Researcher: The surface this nanobody covers combines helices, strands and loops of a bacterial folate-pathway enzyme, 2-amino-4-hydroxy-6-hydroxymethyldihydropteridine pyrophosphokinase.

The target is: MKMKNRAILSLGSNLGDRLMNLHTAMKLLTADTGELTINSSVYETEPWGLKEQPDFLNMVVGIETELSPQQLLSEIKYIEDELLREKSIRWGSRSIDIDILFFNDLVINSDILTIPHPEIANRRFVLVPLAEIFPDLIHPVLKKPVNSLLVNCSDPSEVKLFEQQKIIV

The starting binder is: QVQLVESGGGLVQPGGSLRLSCVASGFTVSNYLMNWFRQAPGKEREFVAGVLFLADLIYYADSVKGRFTVSRDDAKNTVYLQMNSLKPEDTGVYYCKRNPNVKNPELWGQGTQVTVSS

Predicted complex (target, then binder):
């Protein structure tokens, strides 16, 4: 019996053509891991403190995949490396960070993979796009919907809209 | 009967003010990312402002920042756009939009005309 899995991913980029990096990552995810079923708007977040990092662009996507959590992680690492290789030669840097936020309702706690992602409730740049597309999703450990996690999040980081979601549905 | 209905548009002189209303039926506006867009004649719709009231998150396009303000009235399930210091380039049809999520497709209102002209 073949079952498709729902994975919810966070994508972030703060170097190079940040928006192009996000779009390319979505294209590679569709090619390598499964069907992109929904994506959030793109948001911009200032880095913590007064460090010399550029602002991040962040978004959240939902995919349907036949991959296991470990297989999905392996493909994500391949995509991150591929994007780094293609961009760093031309512009001296990259990048894309892709994190698994949820995989079905699974709870996994291993040395290499923690699902749900341990920082979901602590990061406004995750919770804002996540609440945009999965407002009622119940966190399988915290037992609260994403909207509640967002309301109760103590992260003071400013999150602002960068690119409105394109119409898919 | 899920819908959005905009009102409050009209003709105003440069430097004037208008307040637009977006009344929602069939859902609670505070739980969703709500947006204002506008469309000038011959142009594409452009983002004006967005809000997720549940998180006190409000953002504006650079072209309207400092002049436009978003607010709400929970009792009327209504989102407002207060537009001050209006310019001719603010002319267009203003739309209220609820962003799509996994359960609900995007929802647009029918729009309200704003004309800034002497």
């Amino acid at each position: 019996m073949k079952m498709k899995n729902r994975a919810i991913l966070s994508l972030g980029s703060n170097l190079g053509d940040r928006l192009m990096n996000l779009h390319t990552a979505m294209k590679l995810l569709t090619a390598d891991t499964g069907e992109l079923t929904i994506n959030s708007s793109v948001y911009e977040t200032e880095p913590w403190g007064l460090k010399e990092q550029p602002d991040f662009l962040n978004m959240v996507v939902g995919i349907e995949t036949e991959l296991s959590p470990q297989q999905l992680l392996s493909e994500i690492k391949y995509i991150e490396d591929e994007l780094l290789r293609e961009k760093s030669i031309r512009w001296g840097s990259r990048s894309i960070d892709i994190d698994i936020l949820f995989f079905n309702d699974l709870v996994i706690n291993s040395d290499i993979l923690t699902i749900p992602h341990p920082e979901i409730a602590n990061r406004r740049f995750v919770l804002v796009p996540l609440a945009e597309i999965f407002p009622d999703l119940i966190h399988p450990v915290l037992k609260k919907p994403v909207n509640s996690l967002l309301v109760n999040c103590s992260d003071p980081s400013e999150v602002k809209l960068f690119e409105q979601q394109k119409i898919i549905v | 009967q899920v819908q959005l209905v905009e009102s409050g548009g009209g003709l105003v002189q440069p430097g004037g003010s208008l307040r637009l209303s977006c009344v929602a039926s069939g859902f609670t506006v505070s739980n969703y990312l709500m947006n204002w867009f506008r469309q000038a004649p011959g142009k594409e719709r452009e983002f004006v402002a967005g809000v997720l009231f549940l998180a006190d998150l409000i953002y504006y396009a650079d072209s309207v920042k400092g002049r436009f303000t978003v607010s709400r009235d929970d009792a009327k399930n209504t989102v407002y756009l207060q537009m001050n210091s209006l310019k001719p380039e603010d002319t267009g049809v203003y739309y209220c939009k609820r962003n799509p999520n996994v359960k609900n497709p995007e929802l647009w209102g029918q729009g309200t005309q704003v004309t800034v002209s002497s």

How does it sit there?

Modeller: CDR2 lies against the target's helical V128, L150 and V151, CDR3 runs along its I133 to D136, and framework F37 and F47 meet its Q164. Numbering is sequential along each chain, with no antibody scheme. All structures and effects on binding are computed from a model's assessment of the interface, and none is measured.

Researcher: Take N101I in CDR3. The asparagine rests against the target's I133 and P135. What happens?

Modeller: By the model, this mutant is more likely to bind, and it becomes the working design. Isoleucine keeps both contacts and probably suits these nonpolar neighbours better than an amide does. The gain comes despite binder K103 losing its salt bridge to target D136.

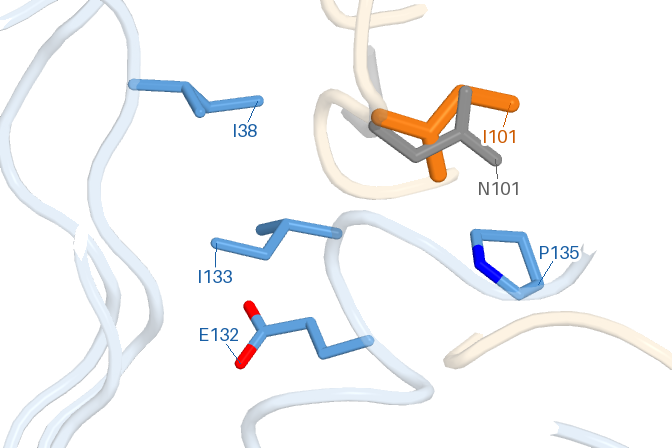
N101I is shown with the old side chain in gray, the new one in orange, and target I38, E132, I133 and P135 in blue. The close-ups each come from a single predicted structure, whose polar contacts are dashed; the discussion ignores those that don't recur across predictions.

Researcher: What about Y32K in CDR1, where tyrosine lies against target P135?

Modeller: Binding is predicted to be less likely, so Y32 stays. Lysine still reaches P135, but a flexible, charged chain is presumably a poorer partner for proline than a flat aromatic ring.

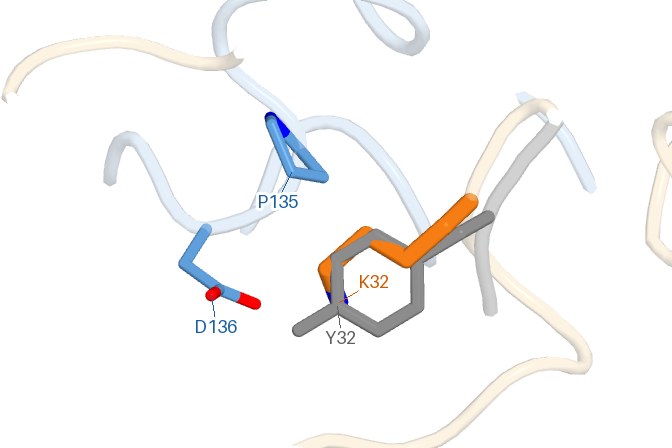
Y32K is shown beside target P135 and D136.

Researcher: N99 in CDR3 hydrogen-bonds to target E132. How does N99K fare?

Modeller: The model finds it far less likely to bind, and we keep asparagine. The mutant has no reliable placement on the target. Although lysine complements glutamate's charge, the site may need a short polar group with a particular geometry.

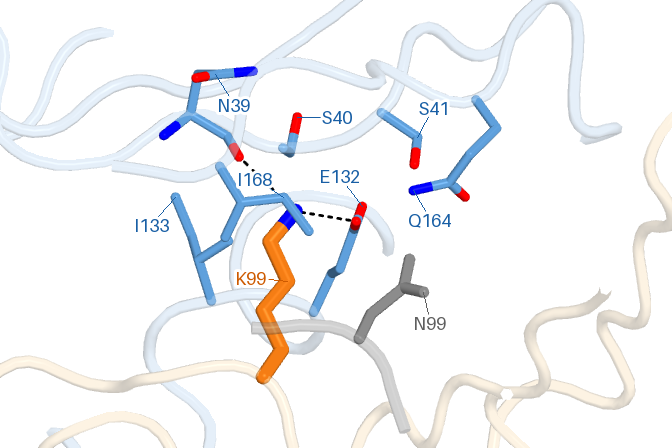
N99K is shown with target residues including S41, E132, I133 and Q164.

Researcher: And Y59S in CDR2? That tyrosine leans on the target's K160 and L161.

Modeller: Predicted binding becomes more likely, and the working design takes S59. Serine gives up K160, still touches L161 and hydrogen-bonds to its backbone. A polar side chain without a bulky ring may sit more comfortably beside that exposed backbone.

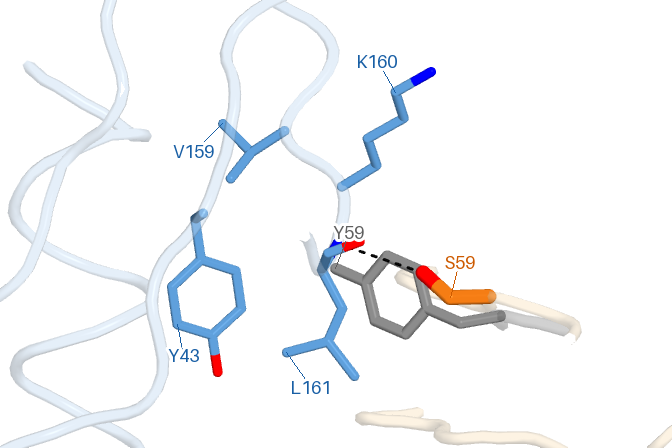
Y59S is shown near target Y43, V159, K160 and L161.

Researcher: From that serine, with its contact and hydrogen bond to target L161, what does S59T do?

Modeller: The modelled chance of binding is about the same, so serine remains. Threonine makes both interactions too, and its extra methyl appears to add nothing useful.

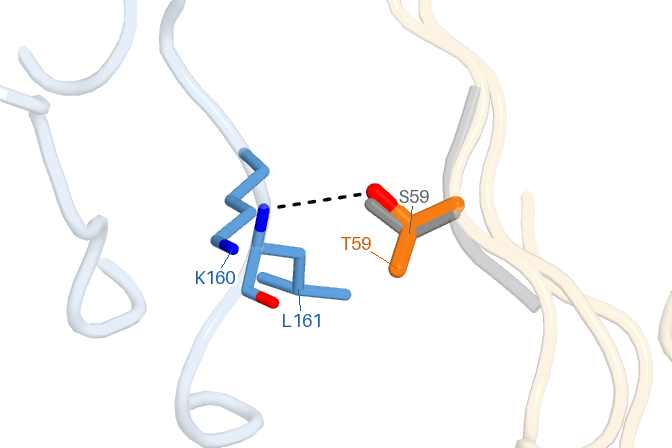
S59T is shown beside target K160 and L161.

Researcher: Consider V102W in CDR3. Valine touches target F134 and forms a backbone-to-backbone hydrogen bond with target I133.

Modeller: This one is more likely to bind, the model says, and we carry it forward. Tryptophan preserves both interactions and also reaches the target's strand residues R6, T37, I38, G62 and E64. Its broad ring probably covers a surface that valine is too small to span, helped by glycine's lack of a side chain.

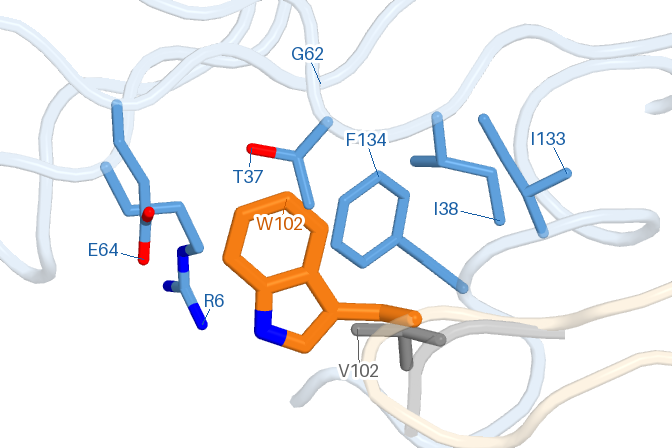
V102W is shown among target R6, T37, I38, G62, E64, I133 and F134.

Researcher: In the same loop, P100 sits against target Q165. What comes of P100G?

Modeller: The change makes binding more likely in the model and joins the working design. The glycine backbone hydrogen-bonds to Q165, and binder N99 regains a hydrogen bond to target S41 that it has in the starting design. Removing proline's ring may let the loop settle into a better bonding geometry.

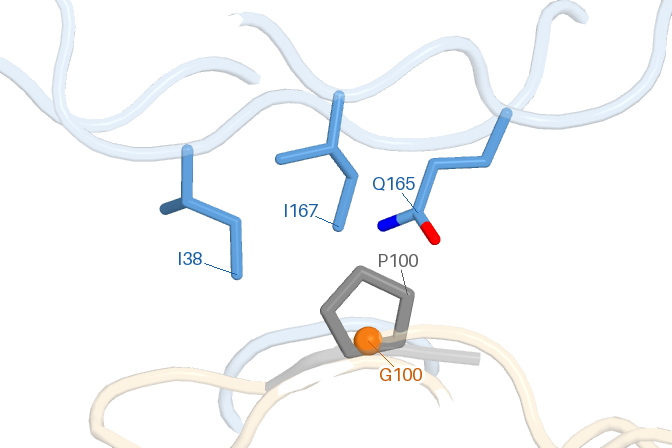
P100G is shown with target I38, Q165 and I167.

Researcher: What of S59E? Serine still touches target L161 and bonds to its backbone.

Modeller: The prediction is essentially unchanged, and S59 stays. Glutamate lies against the target's K160 and L161 without that hydrogen bond or a salt bridge, while binder L57 loses target V159. The serine's bond therefore seems dispensable, or else the added contact offsets its loss.

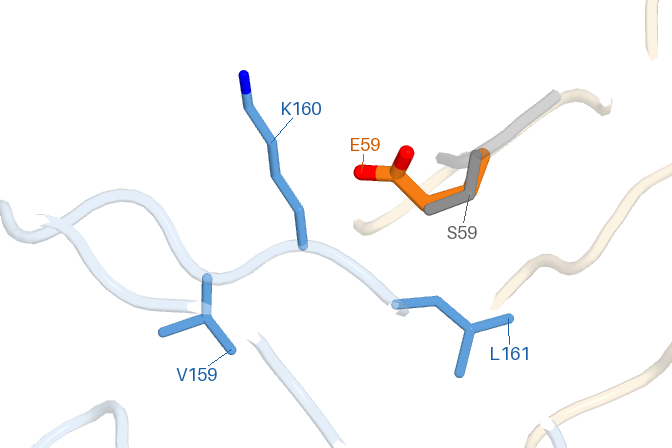
S59E is shown near target V159, K160 and L161.

Researcher: L57 in CDR2 rests on the target's Y43 and V159. How about L57T?

Modeller: That mutant is less likely to bind, by the model, and is set aside. Threonine only grazes the target's Y43, V128, V159, K160 and L161. It is probably too short and polar for this largely hydrophobic patch.

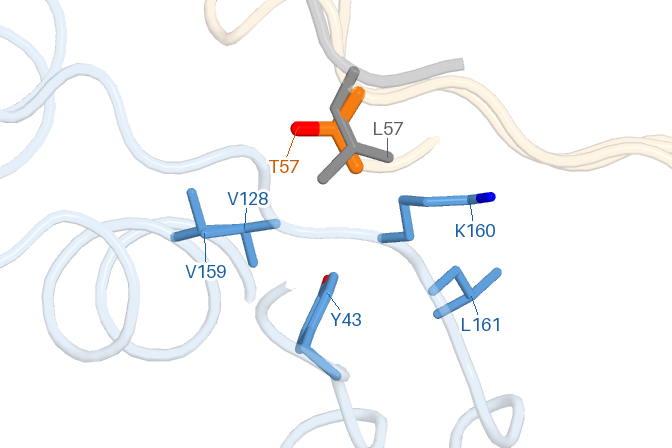
L57T is shown with target Y43, V128, V159, K160 and L161.

Researcher: And L57I, starting from the same leucine against target Y43 and V159?

Modeller: Here the model makes binding more likely, so I57 enters the working design. Isoleucine keeps V159 and trades Y43 for target V128. It is as large and nonpolar as leucine, which suggests that its shape fits better against the two valines.

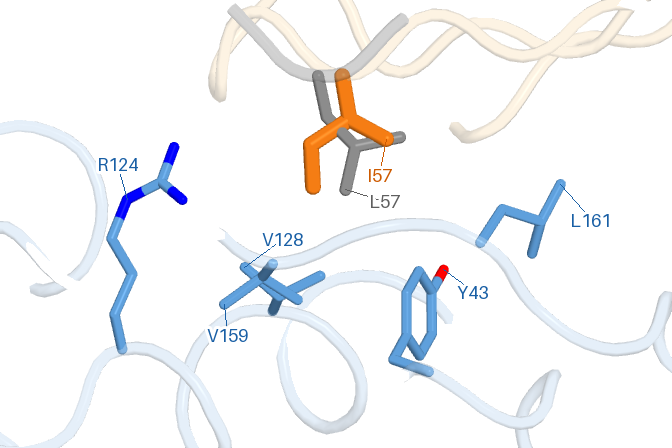
L57I is shown with target Y43, R124, V128, V159 and L161.

Researcher: What does L54I do in CDR2? That leucine meets the target's helical N147 and V151.

Modeller: It is about as likely to bind as before, by the model, and we retain leucine. Isoleucine holds both contacts and adds target L150. This helix face seems content with either shape of hydrophobic side chain.

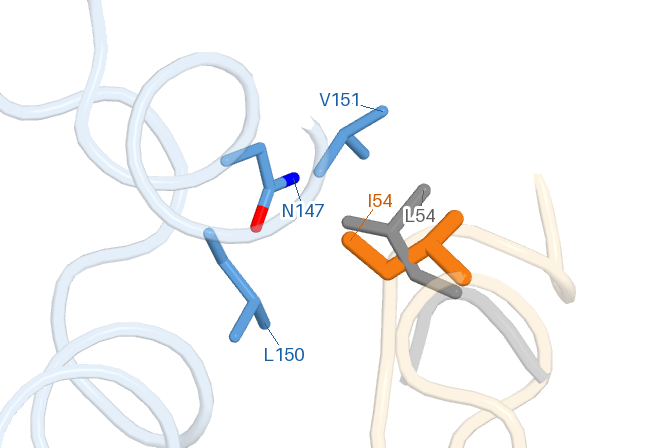
L54I is shown against target N147, L150 and V151.

Researcher: Now W102R. Tryptophan covers the target's R6, T37, I38, G62, E64 and F134, with its backbone bonded to target I133.

Modeller: Binding becomes far less likely in the prediction, so W102 stays. The model cannot dock this mutant with confidence. Arginine could in principle pair with E64, but it lacks the broad nonpolar face and may be repelled by R6.

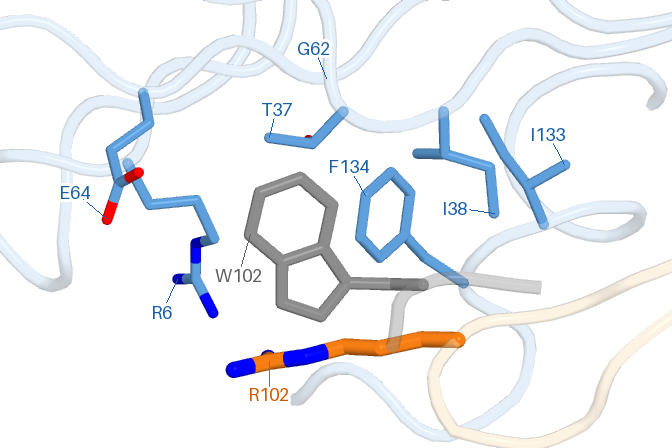
W102R is shown among target R6, T37, I38, G62, E64, I133 and F134.

Researcher: In the current working design, S59 touches target L161 without a hydrogen bond. What about S59I?

Modeller: By the model, the mutant is far less likely to bind, and serine is kept. Isoleucine still touches L161, but binder I57 loses target V159. That alone doesn't explain the drop, since the same contact disappears with S59E at little cost. With serine, threonine and glutamate all tolerated, the position may prefer a polar side chain.

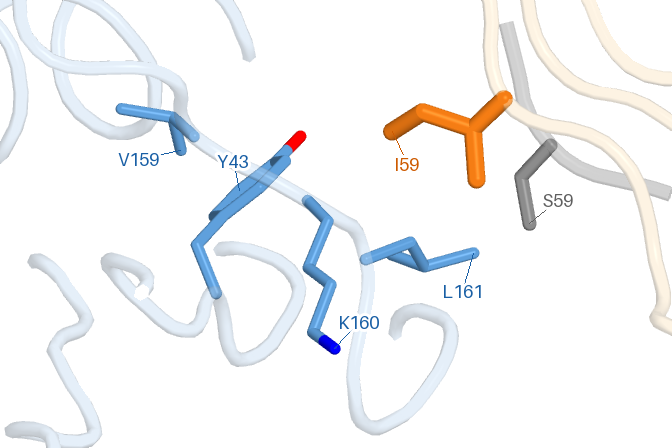
S59I is shown near target Y43, V159, K160 and L161.

Researcher: How does L33V/L52F/I101M fare? L33 in CDR1 touches target E132, L52 in CDR2 only brushes target V128 and L150, and I101 rests on target I133.

Modeller: Together they give a mutant the model finds more likely to bind, and all three go into the working design. V33 keeps E132, F52 lies against the target's V128, A131, E132 and L150, and M101 reaches target P135 as well as I133.

Elsewhere, binder L54 gains target L150 and binder I57 gains target Y43. Binder A55 loses L150, and binder N35 and N99 lose hydrogen bonds to target Q164. Fuller hydrophobic packing may outweigh those losses, but no single change can take the credit.

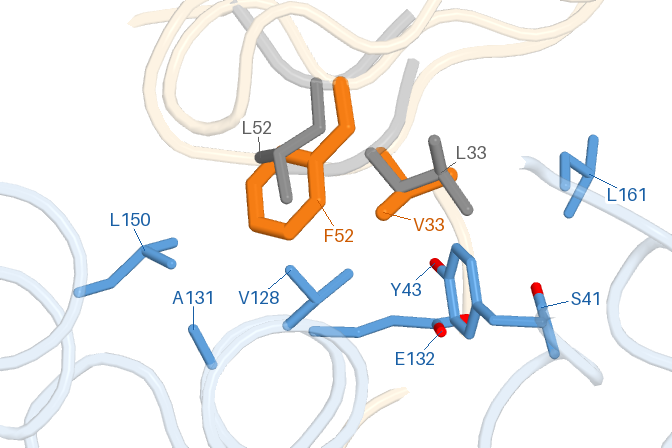
L52F and L33V are shown with target residues including V128, A131, E132 and L150.

Researcher: N99 now hydrogen-bonds to the target's S41 and E132 and touches its Q165. What follows from N99G?

Modeller: The modelled likelihood of binding falls sharply, so asparagine remains. Glycine makes no lasting contact, the binder shifts, and its F52 loses target L150. As neither glycine nor lysine substitutes well, the amide's hydrogen bonds probably help to position the whole binder.

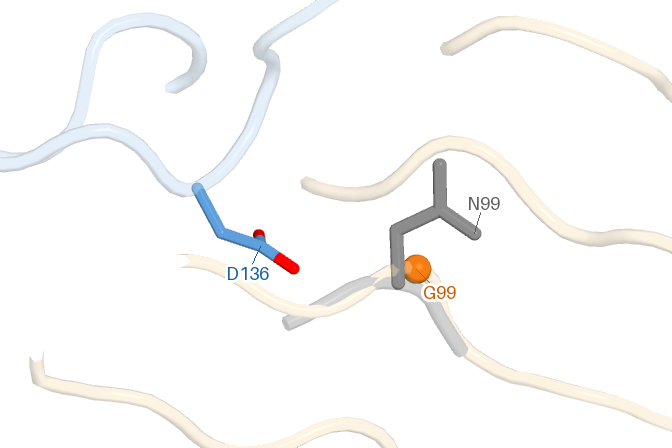
N99G is shown with target D136, the old binder laid onto the new pose.

Researcher: What about F52N, where the ring spans the target's V128, A131, E132 and L150?

Modeller: It is far less likely to bind, according to the model, and we keep F52. No trustworthy pose emerges. A small polar amide presumably cannot replace the ring on this mostly nonpolar surface. That supports the importance of F52, without isolating its advantage over leucine.

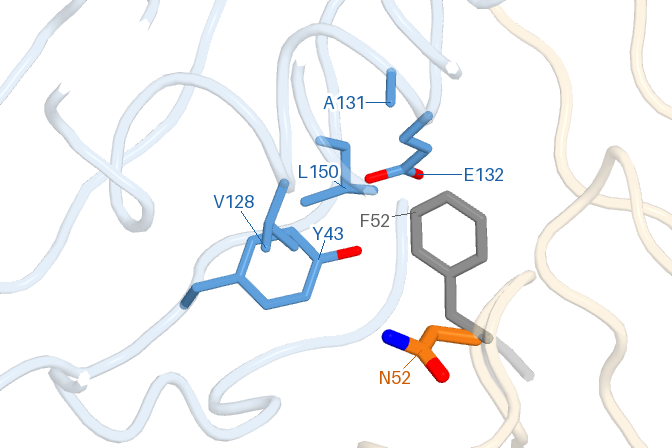
The F52N mutant is laid onto the earlier design's pose, with target Y43, V128, A131, E132 and L150.

Researcher: And L54G? Leucine now contacts the target's N147, L150 and V151.

Modeller: The model rates binding as much less likely, so L54 stays. Glycine hardly reaches L150 and V151. Since isoleucine is tolerated, hydrophobic bulk is probably what this helix needs.

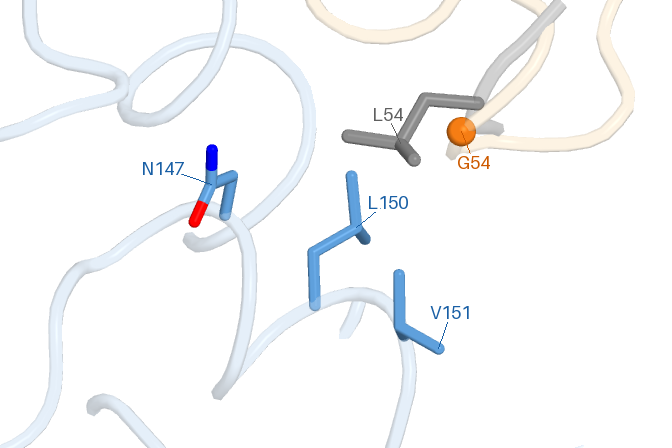
L54G is shown against target N147, L150 and V151.

Researcher: N35 in CDR1 now has only a faint contact with target Q164. What does N35L do?

Modeller: The predicted chance of binding hardly moves, and asparagine is retained. Leucine makes fuller contact with Q164, but a nonpolar chain may gain little against a polar glutamine.

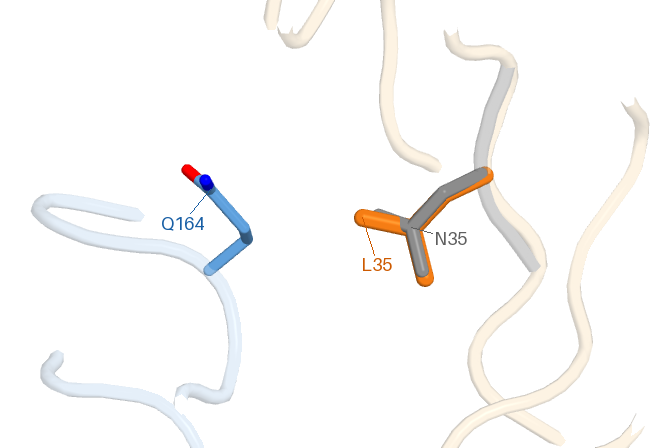
N35L is shown beside target Q164.

Researcher: Which design comes out best overall?

Modeller: The working design, carrying L33V/L52F/L57I/Y59S/P100G/I101M/V102W, with methionine in place of the original N101. By the model, it is far more likely to bind than the start, and its interface is confidently predicted.

Its sequence is: QVQLVESGGGLVQPGGSLRLSCVASGFTVSNYVMNWFRQAPGKEREFVAGVFFLADIISYADSVKGRFTVSRDDAKNTVYLQMNSLKPEDTGVYYCKRNGMWKNPELWGQGTQVTVSS

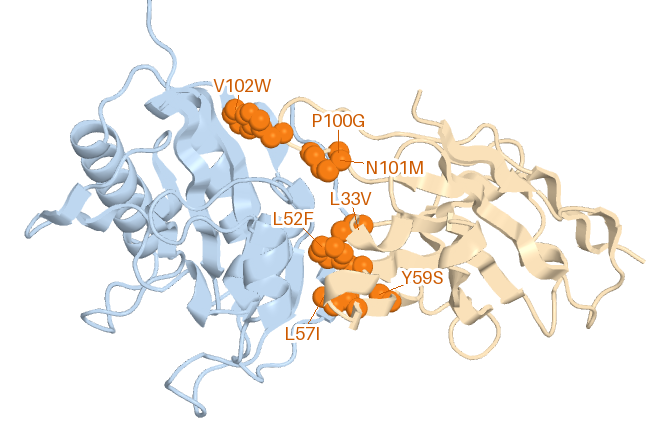
The final complex is shown with the target in pale blue, the binder in pale orange, and side chains that differ from the start as orange spheres.

Researcher: So what does this target want from a binder?

Modeller: The predictions favor two areas of hydrophobic packing around a polar anchor. In CDR2, they favor phenylalanine at 52 over target V128, A131 and L150, leucine or isoleucine at 54 against target L150 and V151, and isoleucine at 57 beside target V128 and V159. In CDR3, they favor tryptophan at 102 across the target's strands and F134, and a nonpolar side chain at 101 against its I133 and P135. Binder Y32 covers P135 too.

The anchor is binder N99, bonded to target S41 and E132, with glycine at 100 offering its backbone to target Q165. Position 59 does best with serine, threonine or glutamate, while 35 accepts asparagine or leucine.

The predictions argue against shrinking the hydrophobic side chains at 52, 54 and 57, against tyrosine or isoleucine at 59, and against glycine at 99. They also disfavor lysine at 32 or 99 and arginine at 102, even with acidic target residues nearby.